# Fitting a nanobody to a bacterial DUF6883 domain

This site poses a mixed chemical problem. It combines lysine-rich helix and loop surfaces, strands bearing both charged and hydrophobic side chains, and the exposed backbone at the end of the chain. A binder has to bury the greasy parts without stranding the polar ones.

The target is a bacterial DUF6883 domain-containing protein, possibly just one domain of it: MKIPNDSLAYIPPGKLTAHLLSETHSVGKSKAKLFRSIGYNELNISLLKEGLLSIAHNEEILDAQSSEHGVKYLVEGLLQTPAGGTLKIRTIWIIDKGQDRPRFVTAYPV

The starting binder is a nanobody (VHH): QVQLQESGGGLVQAGGSLRLSCAASGSTYRIASMGWYRQAPGKQREFVAISASSGTFYAGSVKGRFTISRDNAKNTVYLQMNSLEPEDTAVYYCNVAVRFNEYWGQGTQVTVSA

Here is the predicted structure of the unmutated complex.
């Protein structure tokens, strides 16, 4: 089973630059050097976005967790990295209570 | 709830070595990745190293000097830090990813004197 409405999954504008690639933003700073070390940067951020969305669209749910804020979904897949390798990555998406589109929350290597 | 216990920090002269350890307990789920981050005074927390089944990854500033390793039977991650420099002075935090959450240790101080 895939994420409900997986074709409607989205990444909030600026989420990747502010939270995964920013070396100065406190929310995302802990992962910036990781993603930069595998070749992502501001010039090719669309590749990361496309890779994360492809995982949401094509892979099956590994886990789901309900909360007062909505339902989180855990999906894993492979990213083809700009540095020339692949990275197995776990992505977390949420459908907020009262909403119908899966929203990207975070990702980490597995 | 996952609990993390870091150890191995301390004071060392430049050029020296330290080995950090972080043991995770209380997880009913497999731990996906274990890693180390650091925060120097007046700076933001930054990535140091991470061990996942797909590979190990290092910040450029520590590559070649630091080695991360993991004992899955003990749910413990290690950071061997060699050729330490004063710029490595920081609180080092263990980070563990499990299911939908990340967990952080309370940190261990590493101080490298000139």
């Amino acid at each position: 089973m895939k994420i409900p409405n997986d074709s409607l999954a989205y990444i909030p504008p600026g989420k990747l630059t502010a939270h995964l690639l920013s070396e100065t933003h406190s929310v995302g700073k802990s992962k910036a050097k990781l993603f930069r070390s595998i070749g992502y940067n501001e010039l090719n951020i669309s590749l990361l976005k496309e890779g994360l969305l492809s995982i949401a669209h094509n892979e099956e749910i590994l886990d789901a967790q309900s909360s007062e804020h909505g339902v989180k979904y855990l999906v894993e897949g492979l990213l083809q990295t700009p540095a020339g390798g692949t990275l197995k990555i776990r992505t977390i998406w949420i459908i907020d209570k009262g909403q119908d589109r899966p929203r990207f929350v975070t990702a980490y290597p597995v | 709830q996952v609990q993390l216990q870091e150890s191995g920090g301390g004071l060392v002269q430049a050029g020296g070595s330290l080995r950090l350890s972080c043991a995770a307990s209380g997880s009913t789920y497999r731990i996906a990745s274990m890693g180390w981050y650091r925060q120097a005074p007046g700076k933001q927390r930054e990535f140091v190293a991470i061990s996942a089944s797909s590979g190990t990854f290092y910040a450029g500033s520590v590559k070649g000097r630091f080695t991360i390793s993991r004992d899955n039977a003990k749910n413990t991650v290690y950071l061997q830090m060699n050729s330490l420099e004063p710029e490595d002075t920081a609180v080092y935090y263990c980070n563990v990813a499990v299911r939908f959450n990340e967990y952080w240790g309370q940190g261990t101080q590493v101080t490298v004197s000139a």

All structures and binding changes here are computed predictions, not experimental observations. Numbering runs sequentially along each chain and follows no antibody scheme. Each variant makes one change to the best design so far and is compared with it.

## F100R

With F100R in place, the target is predicted to be engaged far worse than by the starting design. In CDR3, F100 lies against target D63, A64, Q65, K72, Y73, L74 and I92. The arginine variant has no reliable pose, but a charge probably suits this partly hydrophobic patch poorly.

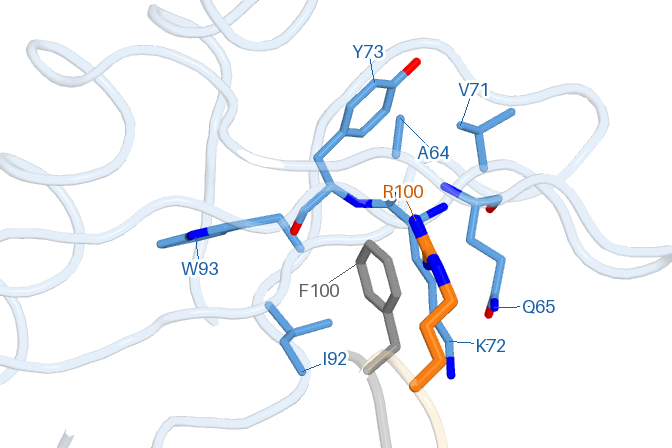
F100R laid onto the earlier pose near target Q65, K72, Y73 and I92, with the old side chain gray, the new one orange and target residues blue. Only one of the repeated predictions is pictured each time, with dashes for its possible hydrogen bonds; the discussion ignores those that don't recur across predictions.

## F100S

The model says F100S greatly weakens the interface. Again the binder cannot be placed with confidence. Serine is small and polar, so it presumably leaves bare the surface that the ring covers, including target L74 and I92. F100 stays.

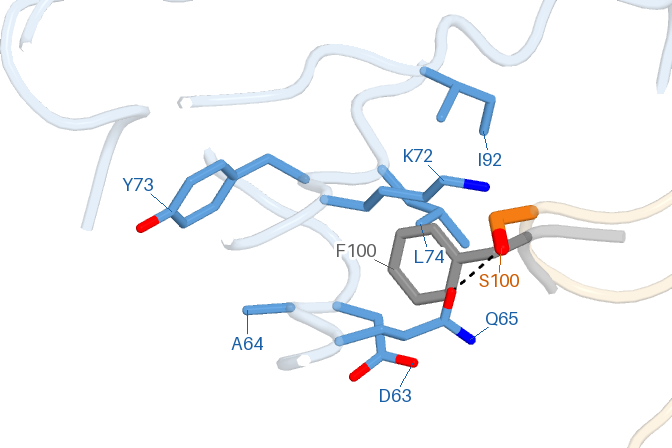
F100S with target Q65, K72, L74 and I92.

## R99L

Engineered into CDR3, R99L is predicted to preserve binding. Arginine forms a salt bridge with target D63 and a backbone hydrogen bond to Y108. Leucine keeps the hydrogen bond and trades the salt bridge for contact with target L74, apparently an even exchange. With nothing gained, R99 stays.

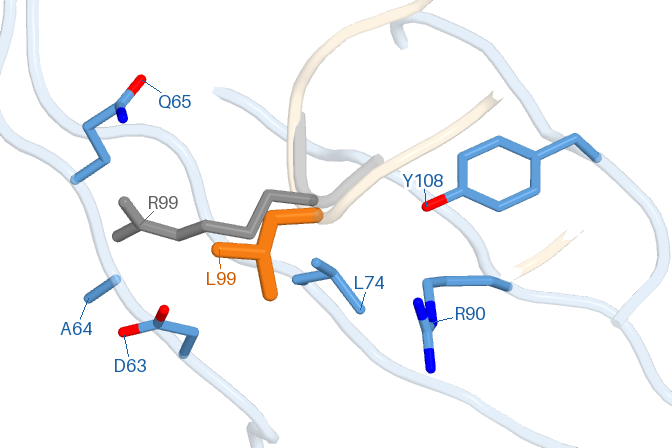
R99L with target D63, L74 and Y108.

## A52R

The A52R variant's predicted affinity decreases. In CDR2, both side chains touch target P109 and V110, but with arginine, binder S54 loses its backbone-to-backbone hydrogen bond with V110 and F57 leaves target L87. A new contact between binder E102 and target Y108 does not compensate. The extra bulk may nudge CDR2 out of place, and A52 stays.

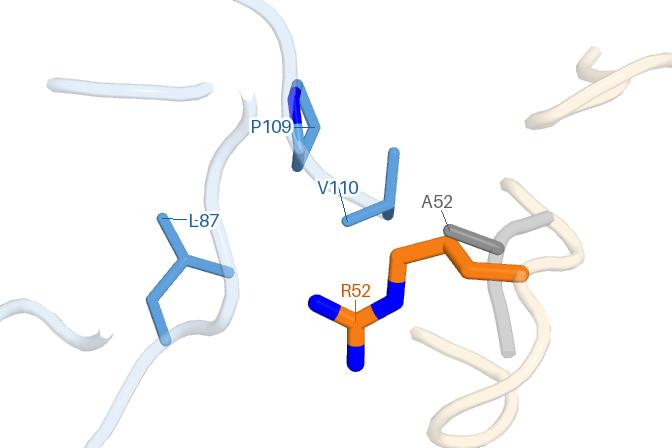
A52R with target L87, P109 and V110.

## F100I

All told, the F100I variant is expected to bind no differently. Isoleucine covers the same target patch as phenylalanine, except for D63. Elsewhere, binder Y37, F57 and A59 gain contacts with target K31, P109 and K33, respectively, while binder A32 and R99 lose their contact and hydrogen bond with Y108. Position 100 seems to accept a suitable hydrophobe without a ring, but F100 is retained.

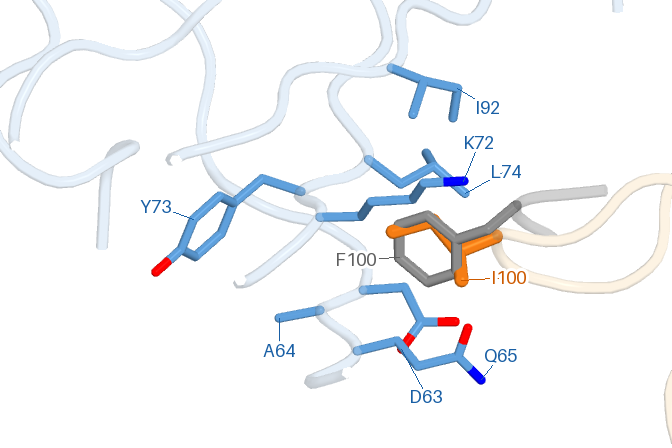
F100I with target K72, Y73, L74 and I92.

## A32G

With A32G in place, the modelled binding is about as good as before. The CDR1 alanine rests against target Y108, whereas glycine only grazes R90, Y108, P109 and V110. New hydrogen bonds from binder S33 and S54 to the backbone of target P109 and K88 may offset the missing methyl. The change is not kept.

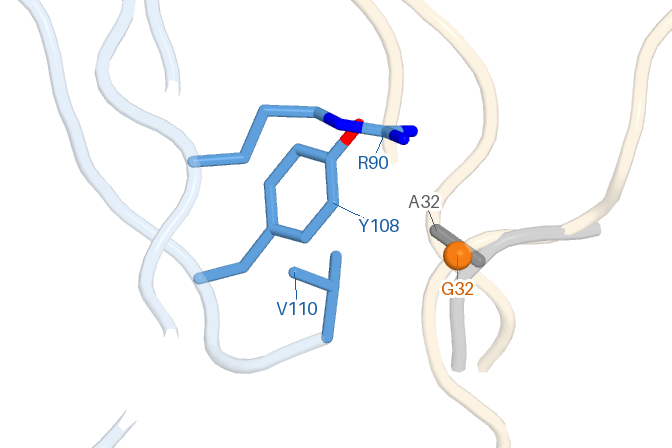
A32G with target R90, Y108 and V110.

## S54R

The model says S54R weakens the interface. In CDR2, S54 touches target K88 and hydrogen-bonds to the backbone of V110, including through its own backbone. Arginine still touches K88, but loses those bonds and puts a positive charge beside the lysine. Both effects plausibly hurt, so S54 stays.

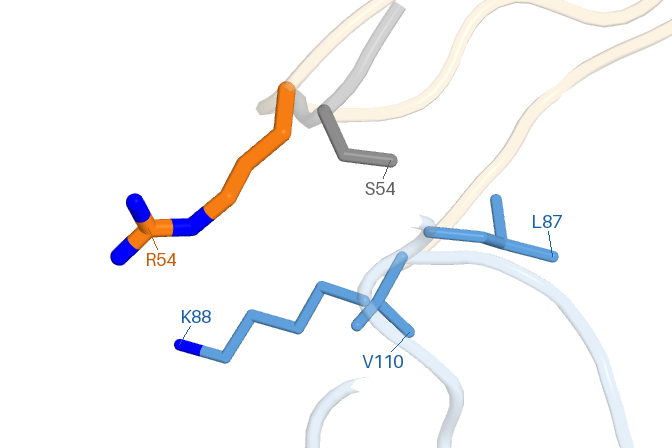
S54R with target L87, K88 and V110.

## A97T

Introduced into CDR3, A97T is predicted to loosen binding. Alanine sits against target Y108, and the threonine variant gives no dependable pose. Branching right next to the backbone may be awkward here, though no contacts confirm it. A97 stays.

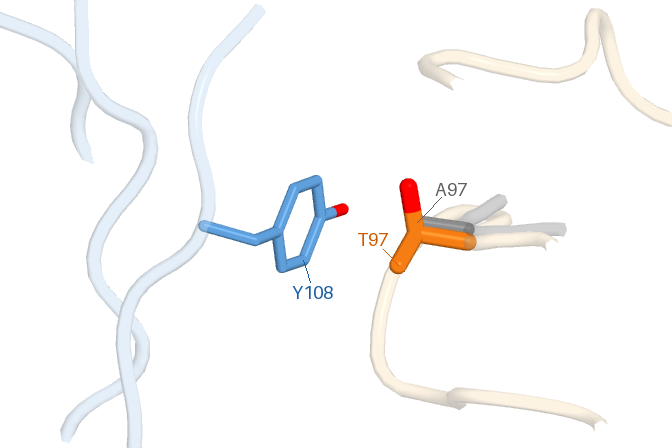
A97T with target Y108.

## A97E

The A97E variant's predicted affinity increases. Glutamate keeps the contact with target Y108 and reaches K29 and K31 to form salt bridges. Unlike threonine, it has a flexible stem that can probably pass the ring and deliver a complementary charge.

Binder S33 and R45 also gain hydrogen bonds to the backbone of target P109 and S30, and binder A59 meets target K33, while A32 leaves Y108. The A97E variant becomes the best design so far.

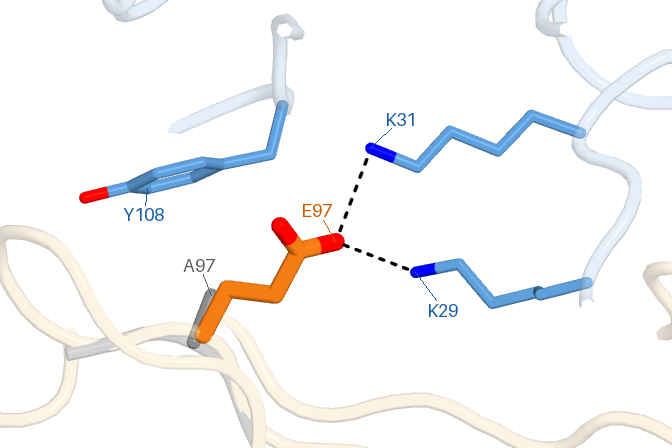
A97E with target K29, K31 and Y108.

## F57D

Overall, the F57D variant is expected to bind much more weakly. In CDR2, F57 nestles against target L34, I38 and L87. No trustworthy pose emerges with aspartate, probably because a carboxylate gives up water there and finds no partner among those hydrocarbon side chains. F57 stays.

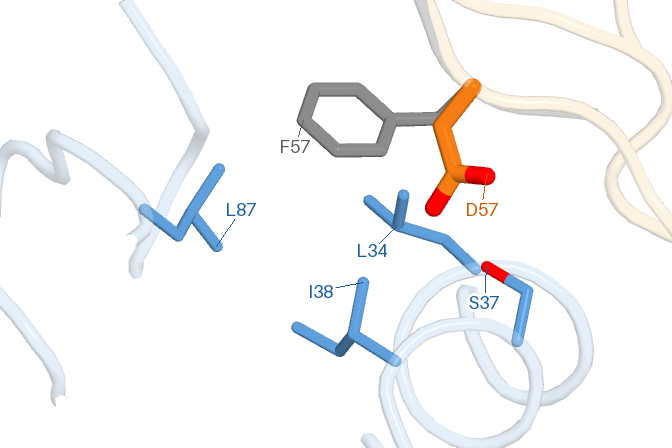
F57D laid onto the earlier pose near target L34, I38 and L87.

## E102D

With E102D in place, predicted engagement is far worse than for the best design so far. In CDR3, E102 lies along target K29 and forms a salt bridge with it. Aspartate has the same charge but is a methylene shorter, so reach may matter. The variant's pose is too uncertain to check that, and E102 stays.

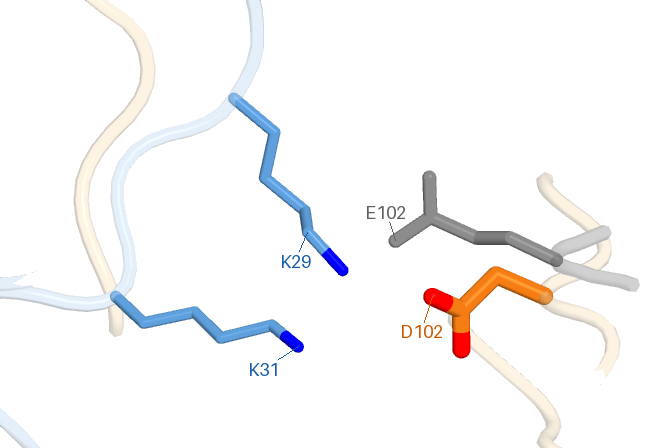
E102D laid onto the earlier pose near target K29 and K31.

## S54P

The model says S54P severely weakens the interface, and it finds no convincing arrangement of the complex. Proline has neither a hydroxyl nor a backbone NH, and it restricts the loop. It probably cannot reproduce serine's hydrogen bonds to target V110, so it is dropped.

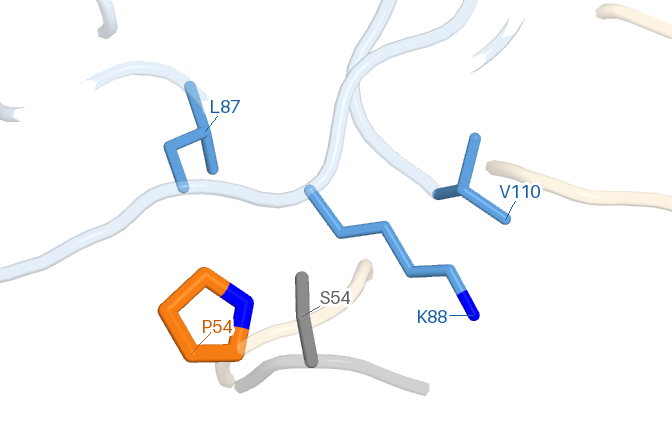
S54P with target K88 and V110.

## F100W

Built into the best design so far, F100W is predicted to loosen binding sharply. The pose is unreliable. Since phenylalanine and isoleucine both fit against target K72, Y73, L74 and I92, the larger indole may simply exceed the available room. F100 stays.

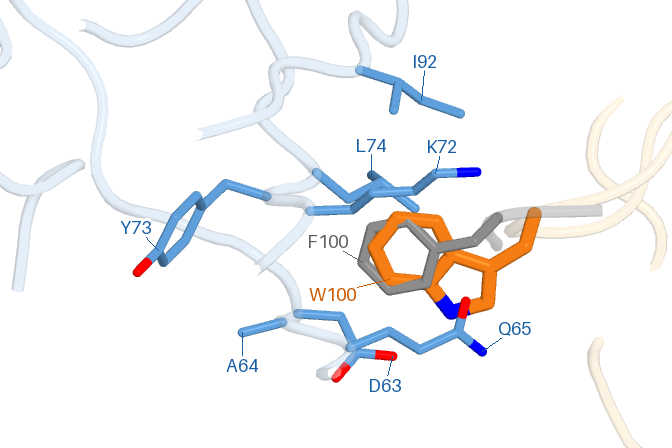
F100W with target K72, Y73, L74 and I92.

## S33D

The S33D variant's predicted affinity drops steeply. In CDR1, S33 hydrogen-bonds to the backbone of target P109. Proline's backbone offers only an acceptor, and a charged aspartate cannot donate to it. That is a likely explanation, although the variant has no dependable pose. S33 stays.

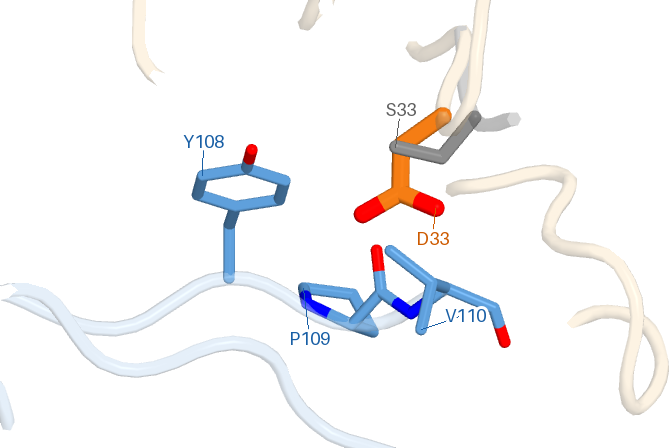
S33D laid onto the earlier pose near target Y108, P109 and V110.

## R99V

All told, the R99V variant is expected to bind far more weakly, with no well-defined pose. Valine cannot make arginine's salt bridge to target D63, but neither can leucine, which is tolerated. The shorter, β-branched valine may miss target L74 or disturb the backbone bond to Y108. The leucine comparison predates A97E, so the background could also matter. R99 stays.

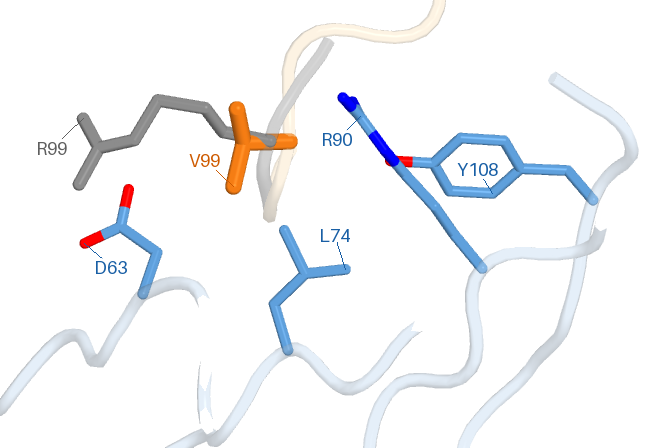
R99V with target D63, L74 and Y108.

## S54A

With S54A in place, the target is predicted to be engaged far worse. Alanine keeps the backbone-to-backbone bond with target V110, but loses the other hydrogen bond to it and the K88 contact. Binder S33 and R45 lose their bonds to target P109 and S30, and E102 lies less closely against K29, though A32 regains Y108. The serine hydroxyl seems to help seat the wider interface, so it stays.

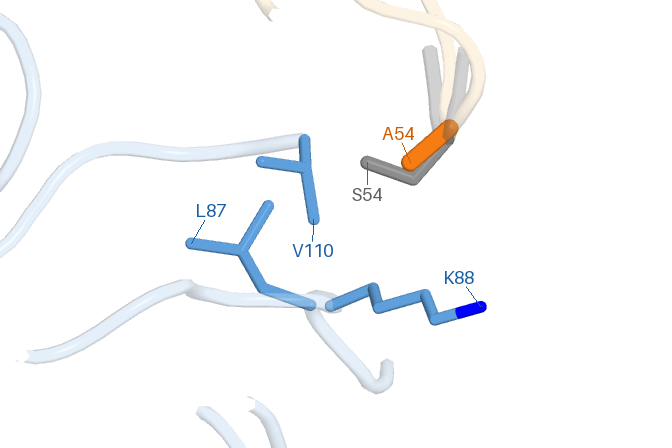
S54A with target K88 and V110.

## F57I

The model says F57I strengthens the interface. Isoleucine meets the same target residues as phenylalanine: L34, I38 and L87. Binder F47 gains contact with target S37, while binder S33, R45 and A59 lose their interactions with target P109, S30 and K33. These contacts do not clearly explain the gain, though a compact aliphatic group may fit better. F57I is carried forward alongside A97E.

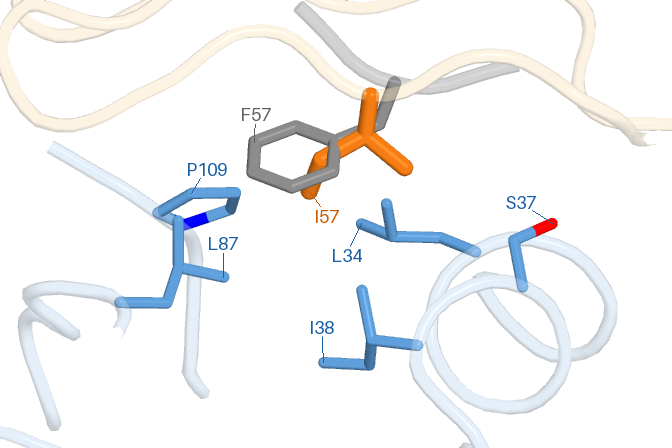
F57I with target L34, I38 and L87.

## I57K

Placed in that design, I57K is predicted to loosen binding greatly. Isoleucine's fit against target L34, I38 and L87 gives way to a faint brush with T86 and L87. Binder Q44 loses its hydrogen bond to target T24, F47 leaves S37, and A52 leaves P109. Together with aspartate, this suggests that the patch disfavors either charge. I57 stays.

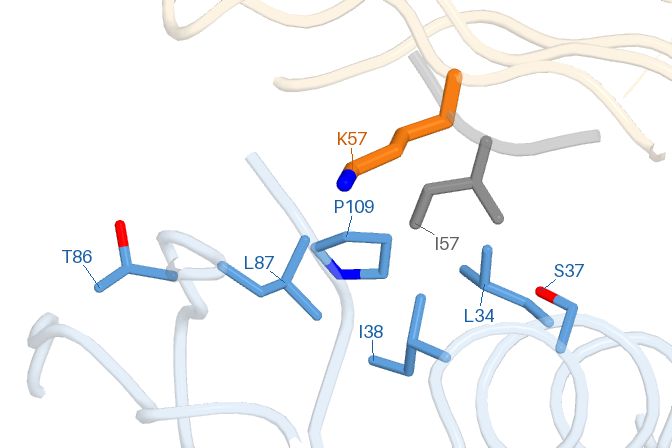
I57K with target L34, I38, T86 and L87.

## A32P

The A32P variant's predicted affinity rises. Alanine touches target Y108 in the best design so far, while proline settles against R90 and V110. Binder S33 recovers its hydrogen bond to target P109, and F47 loses its S37 contact. Glycine also gives that bond without a net benefit, so proline's added surface or stiffening of CDR1 is the likelier cause. A32P is kept.

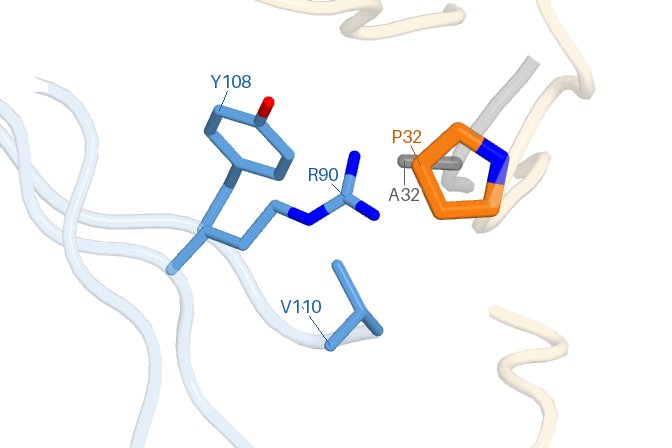
A32P with target R90, Y108 and V110.

## The resulting design

The overall best design carries A32P, F57I and A97E. It is predicted to bind far better than the start, with a confidently modelled interface.

Its sequence is: QVQLQESGGGLVQAGGSLRLSCAASGSTYRIPSMGWYRQAPGKQREFVAISASSGTIYAGSVKGRFTISRDNAKNTVYLQMNSLEPEDTAVYYCNVEVRFNEYWGQGTQVTVSA

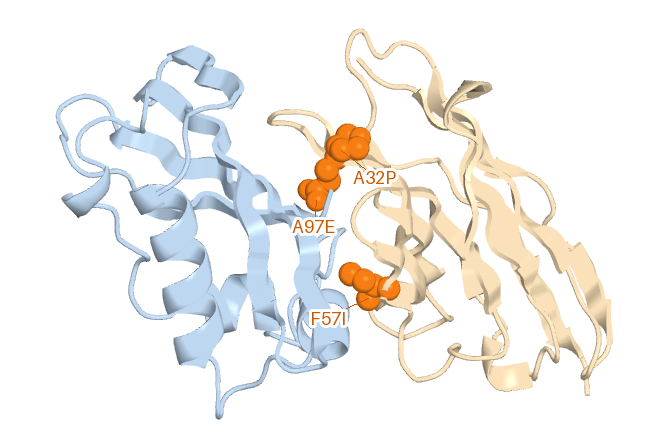
The final complex, with the target pale blue, the binder pale orange and side chains that differ from the start as orange spheres.

## What this target wants from a binder

The predictions favor medium-sized hydrophobes at two binder positions. Position 57 does best with isoleucine against target L34, I38 and L87. Position 100 takes phenylalanine or isoleucine against the strand patch around L74 and I92. Avoid aspartate or lysine at 57, and arginine, serine or tryptophan at 100.

Near the target's lysines, they favor acids with enough reach. In the final model, binder E97 pairs with K31 and E102 with K29, whereas threonine at 97 and aspartate at 102 fare worse. Binder R99 pairs with target D63, and leucine there is tolerated where valine is not. Framework Q44, E46 and F47 also contact the target, but their importance is untested.

At the target's chain end, the predictions favor compact side chains and preserved hydrogen bonds: binder P32 against R90 and V110, A52 against P109 and V110, and S33 and S54 bonding to the backbone. Avoid bulk at 52, an acid at 33, and loss of the serine hydroxyl at 54.